Scientist: The site on this pentapeptide repeat protein from Enterobacteriaceae mixes acidic side chains with exposed aromatic and aliphatic ones. How does a helical minibinder satisfy both?

The target is: KVVYFINNVAAHNNTIEIPQTVNGGYDFSHLSLKGIVIKDEDLSNSNFAGCRLQNAIFQDCNMYKTNFYYAIMEKILFDDCILDDSNFAQIKMADGTLNACSAMHVQFYNAAMNRANIKNTFLDYSNFYMAYMAEVNLYKVIAPYVNLFKAD

The starting binder is: MKRSREALIAYLEFLLALQERVAESAVRAAASGGISEEEILEIYEGHMARLERKIERVERRIEEVDRE

Here is the predicted structure of the unmutated complex.
């Protein structure tokens, strides 16, 4: 399954290898991964910067310290994922969903998140400075010490 | 192969540490008074159950590696 996932990503983007990051994750940066469904994978320390991830589904994944900087992720679903210490700065995530996630210490600086749904999720210490959050739906969220300064 | 025995053990240790992070968050939330203790416990227990399932799965994968 793991080999199938990496090979599928490589084939989808007409590349024969996916480099590893310094910390043991995978570098998927700038790939098109629209609509990809990933379940039960350890993607910690992986780089998704600049990816096109519209309509992707990540379910039951370890995504600790992942980088999504500048990724396009409208309508993405993160379900039962570990996102702690990740970088979501400058993302486009309108209509996206975080369900049943741990997302403590996440950077959402300048993130475009209008109409996002965040539910059953821990957001402790996450930074939403200058984020666009019109019509965001928050349900059963625990979020001590979040920074909402200049968030819209 | 994405996961060696060493990587699985590191992930297991991380999951155990994350249980502590979740427990600490529940305590912070209760101290803040922003949501009811009943709702905090519901969210906490749900996350702990999900983490326990992940831990069990990782433990089984370690056993599988040890049989090779």
């Amino acid at each position: 399954k793991v080999v199938y996932f990496i090979n599928n990503v490589a084939a989808h983007n007409n590349t024969i290898e996916i480099p590893q990051t310094v910390n043991g994750g995978y570098d998927f940066s700038h790939l098109s991964l629209k609509g990809i469904v990933i379940k039960d994978e350890d993607l910690s320390n992986s780089n998704f910067a600049g990816c096109r991830l519209q309509n992707a589904i990540f379910q039951d994944c370890n995504m600790y310290k992942t980088n999504f900087y500048y990724a396009i992720m409208e309508k993405i679903l993160f379900d039962d994922c570990i996102l702690d210490d990740s970088n979501f700065a400058q993302i486009k995530m309108a209509d996206g969903t975080l369900n049943a996630c741990s997302a403590m210490h996440v950077q959402f600086y300048n993130a475009a998140m209008n109409r996002a749904n965040i539910k059953n999720t821990f957001l402790d210490y996450s930074n939403f400075y200058m984020a666009y959050m019109a019509e965001v739906n928050l349900y059963k969220v625990i979020a001590p010490y979040v920074n909402l300064f200049k968030a819209d | 192969m994405k996961r060696s025995r060493e990587a699985l053990i590191a992930y297991l240790e991380f999951l155990l540490a994350l249980q502590e992070r979740v427990a600490e968050s529940a305590v912070r939330a209760a101290a803040s008074g922003g949501i009811s203790e009943e709702e905090i416990l519901e969210i906490y227990e749900g996350h702990m159950a999900r983490l326990e399932r992940k831990i069990e799965r990782v433990e089984r994968r370690i056993e599988e590696v040890d049989r090779e």

Colleague: Every structure and change in binding here is predicted, not measured. Each step is compared with the incumbent, the best design so far.

Scientist: Binder K2 touches target V2 and Y26, R3 pairs with D42, and S25 contacts F122 and D124. How do K2H, R3M and S25M affect recognition?

Colleague: Predicted recognition suffers greatly. No reliable complex emerges, so the cause is unclear.

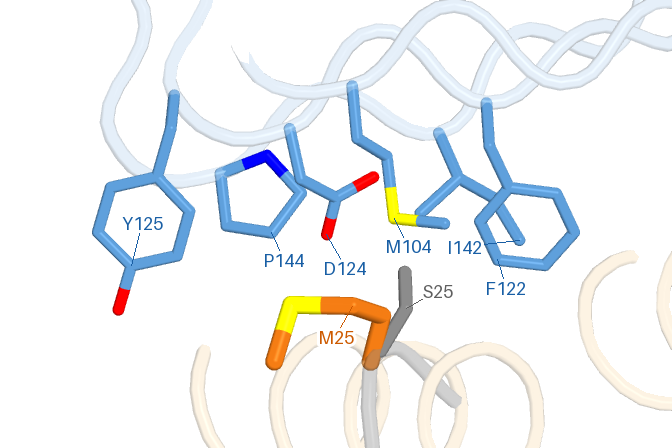
S25M near target F122 and D124, with the old side chain gray, the new orange and the target blue. Each close-up shows one of several predicted models, with close polar atoms joined by dashes; a bond that most other predictions lack is treated as absent in the text.

Scientist: Take F14V, A17M and R61K. F14 lies against target Y64 and I82, A17 has no steady partner, and R61 pairs with D40. Beneficial, detrimental or neutral?

Colleague: Strongly beneficial in the prediction, making this the incumbent. V14 keeps both contacts, M17 reaches Y64, and K61 grazes D40. Extra nonpolar cover for the tyrosine may help, though no change is isolated.

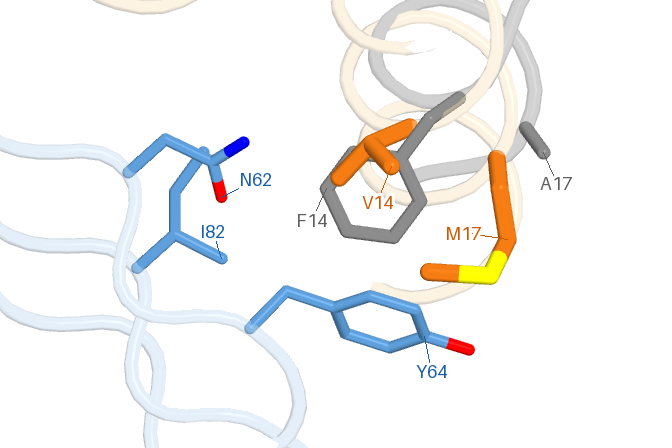
F14V and A17M beside target Y64 and I82.

Scientist: M1 touches target Y26, Y11 touches D42 and N62, and S25 hydrogen-bonds to D124. Do M1F, Y11W and S25G improve binding, or are they a liability?

Colleague: A predicted liability. W11 adds target E41, but F1 finds no steady partner. Glycine gives up the hydrogen bond and may loosen the first helix.

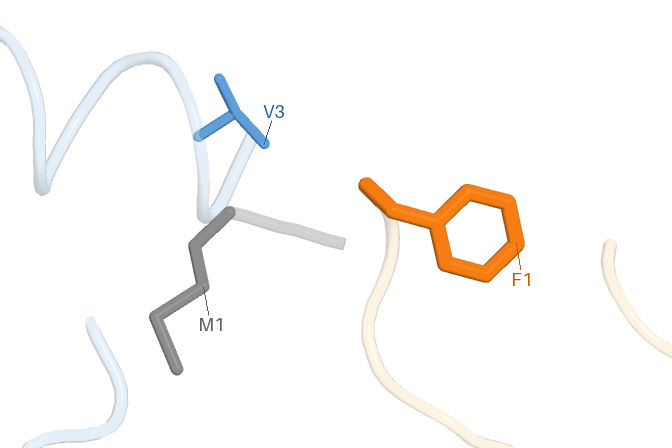
M1F near target V3, with the old binder overlaid on the new pose.

Scientist: R3 now pairs with target E41 and R50 with D80, while Y11 and S25 sit as before. Does the R3Y, Y11S, S25Y, R50K variant bind more tightly than the incumbent?

Colleague: No, far less tightly, as modelled. Y25 reaches target H105, but binder V22 loses F122 and R28 loses its salt bridge to D124. The bulky tyrosine may displace its neighbours.

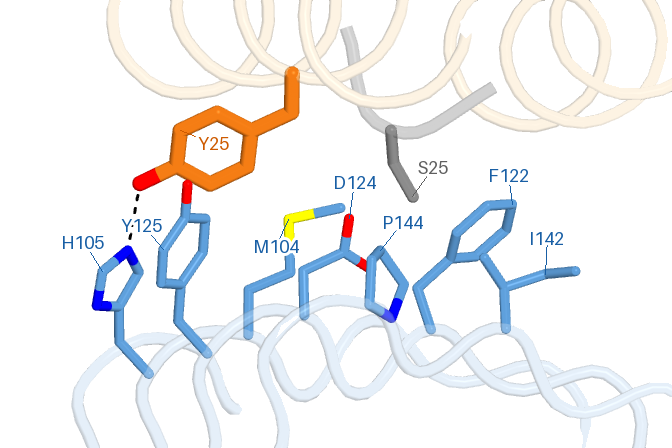
S25Y among target M104, H105, D124 and Y125.

Scientist: Suppose M1F, R3K and Y11W were introduced, where the old residues meet target Y26, E41 and D42/N62 respectively. What would happen?

Colleague: Probably little change in predicted binding, so the incumbent stays. F1 keeps Y26 and W11 adds E41. K3 trades a salt bridge for hydrogen bonds to Y26 and the D42 backbone, perhaps an even exchange.

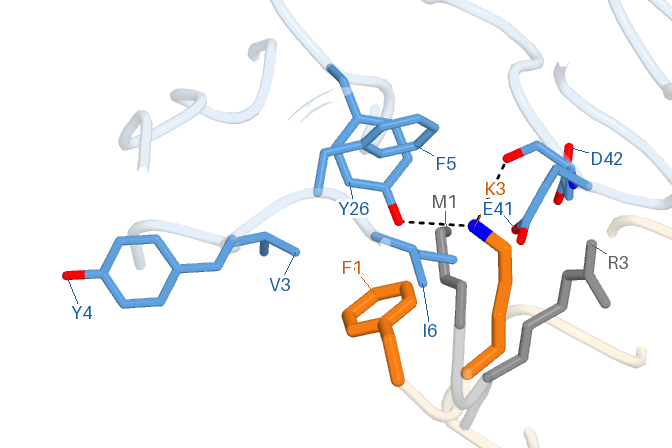
M1F and R3K near target Y26, E41 and D42.

Scientist: M1 touches target Y26, M17 covers Y64, H47 sits against A100, C101 and F122, and K54 bridges D60 and D80. What do M1H, M17H, H47W and K54N do to recognition?

Colleague: It is predicted to suffer badly, with no dependable pose. Tryptophan may overfill the histidine's space, and asparagine cannot offset two acids.

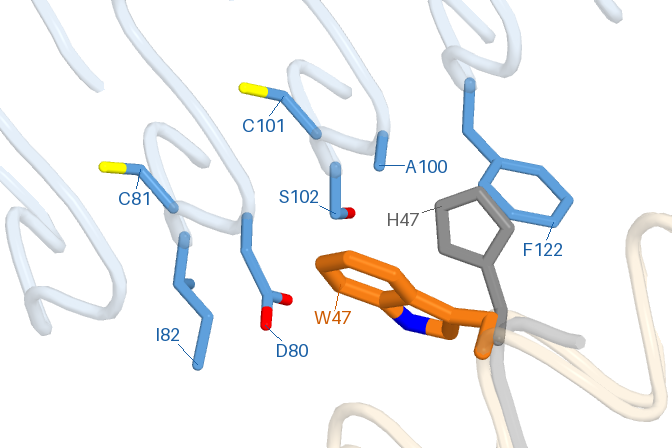
H47W near target A100, C101 and F122.

Scientist: A7, L15 and A29 graze target D42, I82 and I142 respectively, and H47 hydrogen-bonds to the N120 backbone. Which label suits A7L, L15Y, A29N and H47Y?

Colleague: Severely detrimental, by prediction. The binder's placement is again uncertain. All four side chains grow, so crowding is plausible.

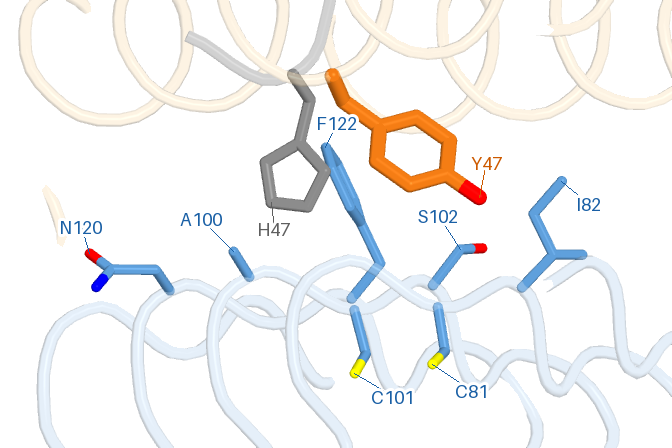
H47Y near target C101, N120 and F122.

Scientist: Consider M1F, R3K and Y11W, at target Y26, E41 and D42/N62, together with L18I, where leucine touches I82. Improvement or liability?

Colleague: A predicted improvement, and the new incumbent. I18 adds target D84, F1 nestles among F5, Y26, E41 and L43, and K3 and W11 repeat their earlier contacts. The trio without L18I was neutral, so isoleucine tips the balance here, perhaps by subtly reseating the helix.

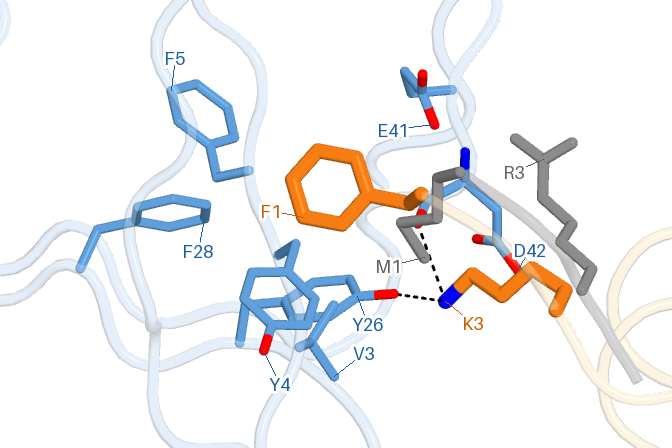
M1F and R3K near target F5, Y26, E41 and D42.

Scientist: H47 lies against target F122, R50 pairs with D80, and K54 with D60 and D80. Is binding tighter with H47G, R50I and K54E?

Colleague: No, it is expected to be much weaker, and no convincing complex forms. Removing a ring and two positive charges while facing glutamate toward acids probably undermines the second helix's hold.

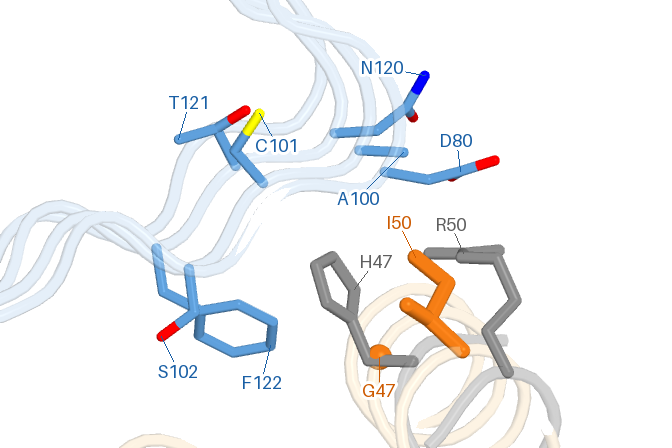
H47G and R50I near target D80, A100 and F122.

Scientist: F1 sits by target F5 and Y26, I18 on I82 and D84, I43 on F122, K140 and I142, and K61 pairs with D40. What if we had F1Y, I18T, I43E and K61Q?

Colleague: Predicted binding would weaken sharply. Y1 shifts to target K1 and V2, T18 loses D84, E43 loses F122, and Q61 lets go. The nonpolar patches likely disfavor these polar replacements.

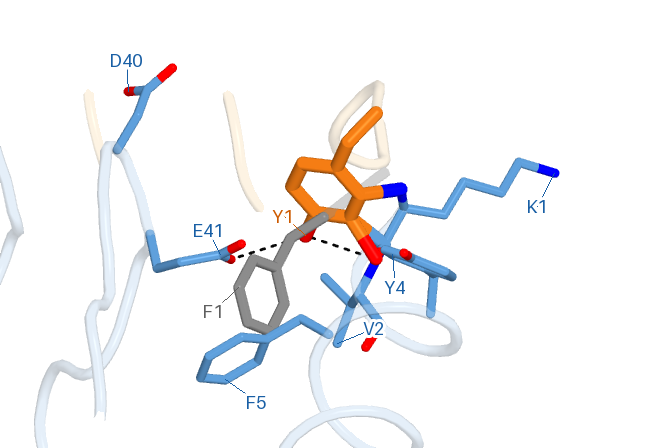
F1Y near target K1, V2 and F5, with the old binder overlaid on the new pose.

Scientist: K3 hydrogen-bonds to target Y26 and D42, H47 to N120, and R57 bridges D40 and D60. How does recognition fare with K3S, H47N and R57F?

Colleague: Much worse, in the model. S3 and F57 lack steady partners, and N47 keeps only target F122. Asparagine apparently cannot replace histidine's fit, and phenylalanine offers the acids no charge.

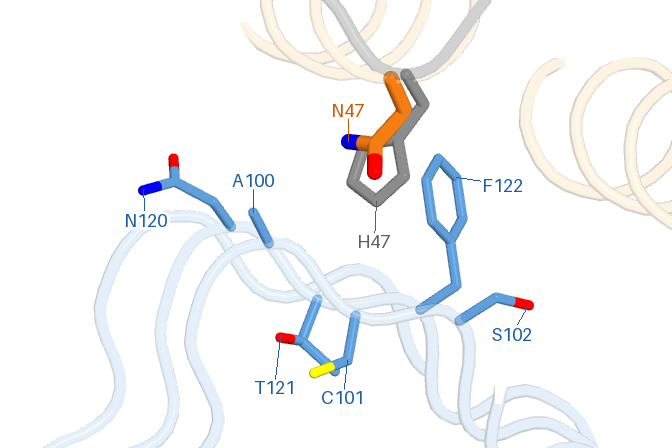
H47N near target A100, N120 and F122.

Scientist: K3 holds target Y26 and D42, A29 grazes I142, E42 pairs with K140, and R50 with D80. Your label for K3L, A29S, E42L and R50F?

Colleague: Heavily detrimental, as computed. L3 detaches and both salt bridges vanish. F50 lies against target D80, C81 and I82, possibly covering the acid without neutralising it.

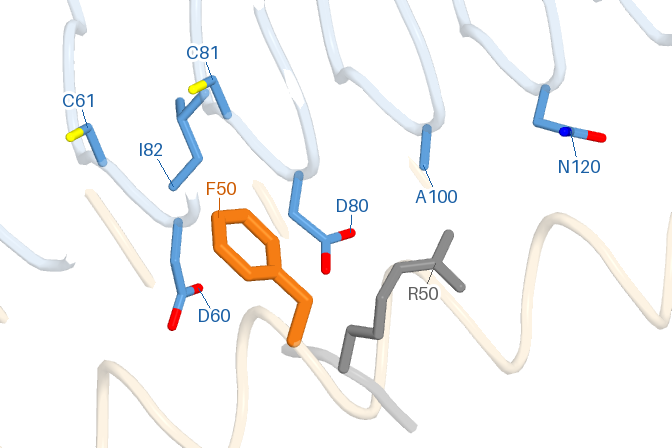
R50F beside target D80, C81 and I82.

Scientist: W11 spans target E41, D42 and N62, V22 and I43 share F122, and R50 pairs with D80. Do W11K, V22Y, I43A and R50L help or hurt?

Colleague: They are predicted to hurt greatly. Y22 adds target S102 and M104, but K11 keeps only D42, A43 only I142, and L50 scarcely reaches D80. Those losses probably outweigh the gain.

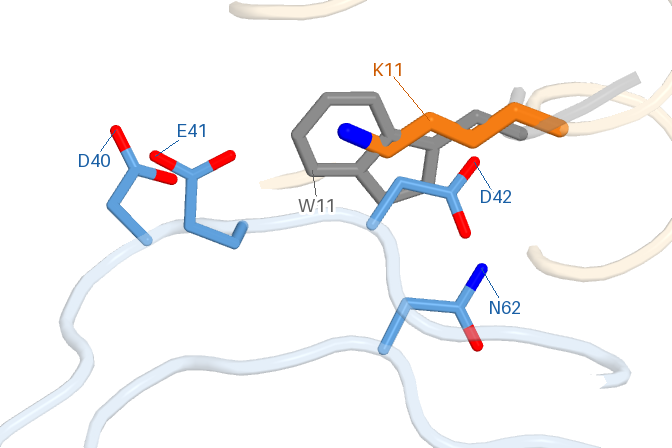
W11K near target E41, D42 and N62.

Scientist: K3 and W11 both meet target D42, M17 covers Y64, and I18 touches I82 and D84. Does K3R, W11E, M17A and I18M give tighter binding?

Colleague: No, looser by prediction. R3 pairs with D42 and M18 reaches Y64, but A17 loses its contact. E11 sits near D42, where like charges probably repel.

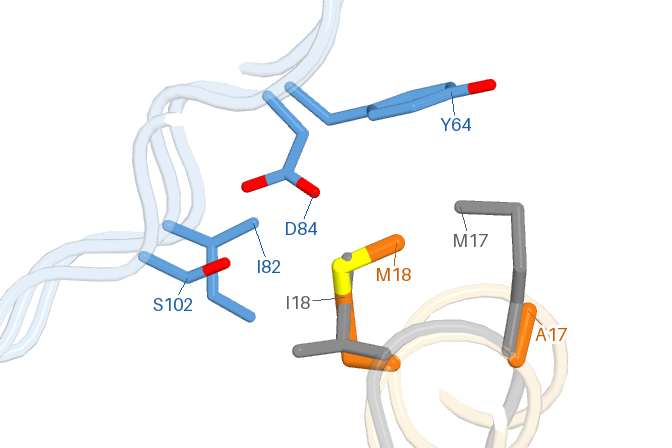
I18M and M17A near target Y64, I82 and D84.

Scientist: Suppose we try K3L, R28A, I35M and E42N. K3 holds target Y26 and D42, R28 pairs with D124, I35 grazes I142, and E42 pairs with K140.

Colleague: Predicted binding would hardly move, so the incumbent stays. Both salt bridges and the lysine's hydrogen bonds go, while M35 settles on I142. Either those polar links matter little or methionine compensates.

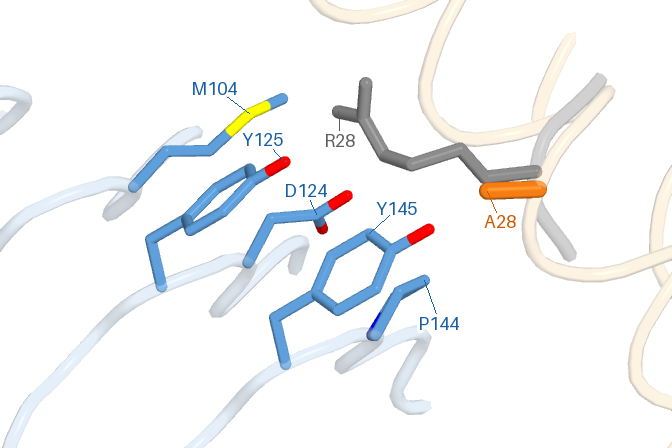
R28A near target D124, Y125 and P144.

Scientist: F1 rests by target F5 and Y26, R28 pairs with D124, A29 grazes I142, and R57 bridges D40 and D60. How do F1L, R28A, A29L and R57L affect recognition?

Colleague: Modelled recognition falls steeply. L29 packs against target I142, but L1 only brushes V3, and A28 and L57 have no steady partners. R28A was just tolerated, so I suspect the lost ring or R57's bridges.

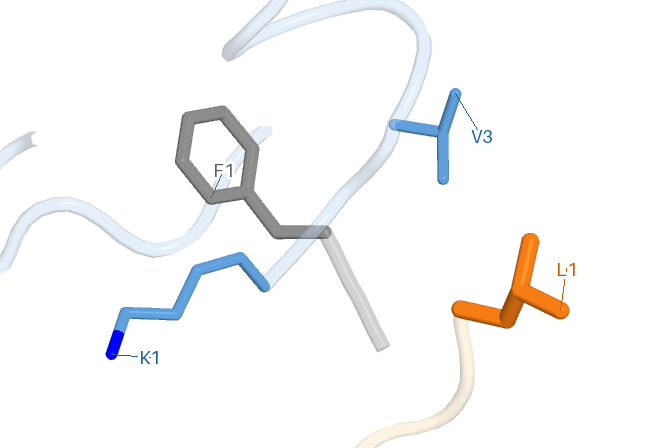
F1L near target K1 and V3, with the old binder overlaid on the new pose.

Scientist: F1 and K3 share target Y26, W11 covers D42, and K61 pairs with D40. How would you label F1M, K3R, W11D and K61R?

Colleague: Detrimental, in the prediction. M1 moves to target Q20, R3 lacks the hydrogen bonds, and R61 disengages. D11, like glutamate earlier, probably repels D42.

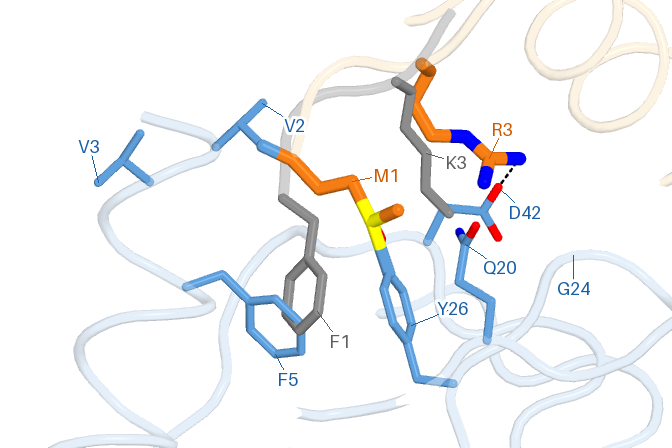
F1M and K3R near target Q20, Y26 and D42.

Scientist: E39 grazes target K140, E42 pairs with it, and I43 touches F122, K140 and I142. Are E39P, E42F and I43N an asset or a liability?

Colleague: A large predicted liability. F42 spreads over that patch, but N43 loses contact. Proline may also disturb the second helix.

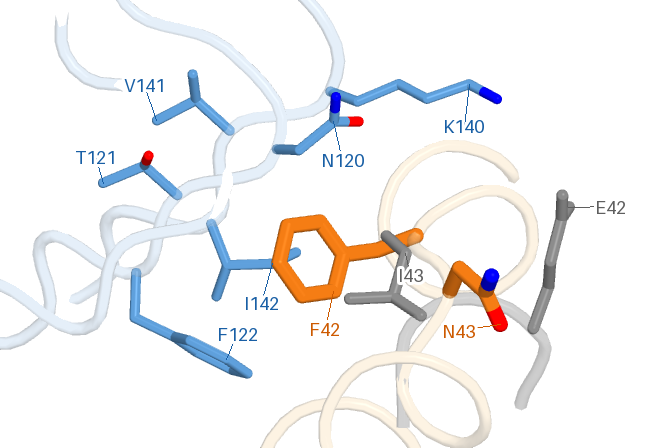
E42F and I43N near target F122, K140 and I142, with the old binder overlaid on the new pose.

Scientist: E42 pairs with target K140, I43 covers F122 and I142, and R50 pairs with D80. Would E42G, I43V and R50F bind more tightly?

Colleague: No, far less tightly, as predicted. V43 keeps the patch, but G42 has no partner and F50 lies against target D60 and D80. Uncompensated acids and a more flexible helix could explain it.

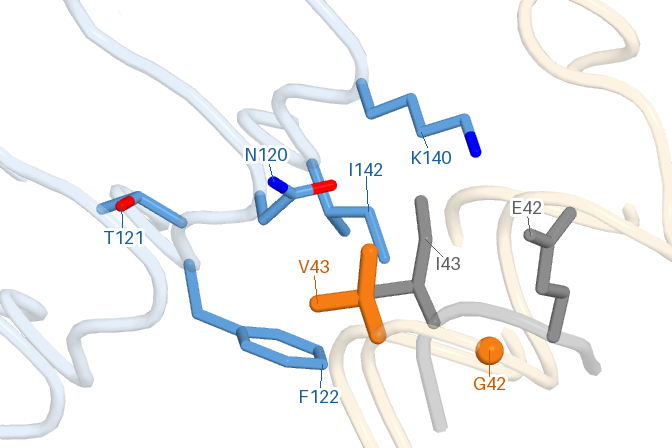
I43V and E42G near target F122, K140 and I142.

Scientist: Which design is best overall?

Colleague: The one combining F14V, A17M and R61K with M1F, R3K, Y11W and L18I. Its modelled interface is confident, and its predicted binding far exceeds the start's.

Its sequence is: FKKSREALIAWLEVLLMIQERVAESAVRAAASGGISEEEILEIYEGHMARLERKIERVERKIEEVDRE

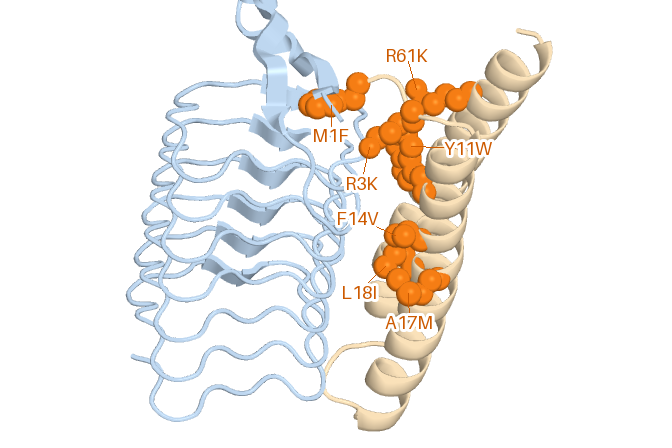
The final complex, target pale blue and binder pale orange, with changed side chains as orange spheres.

Scientist: So what does this target want?

Colleague: The predictions favor positive charges at binder positions 50, 54 and 57, facing target D80, D60 and D40, and histidine at 47. They favor nonpolar cover: V14 and M17 on target Y64, I18 on I82, and V22 and I43 on F122. Binder F1 and W11 suit the end around target Y26 and D42, while small, polar S25 suits D124. Binder R21 keeps its salt bridges to target D84 and D85 but is never varied, and K3, R28 and E42 look more negotiable.

The predictions disfavor acids at binder 11 or 54, bulk at 25 or 47, polar residues at 43, and uncharged replacements at 50 or 57. Since the changes come in groups, these preferences are inferences.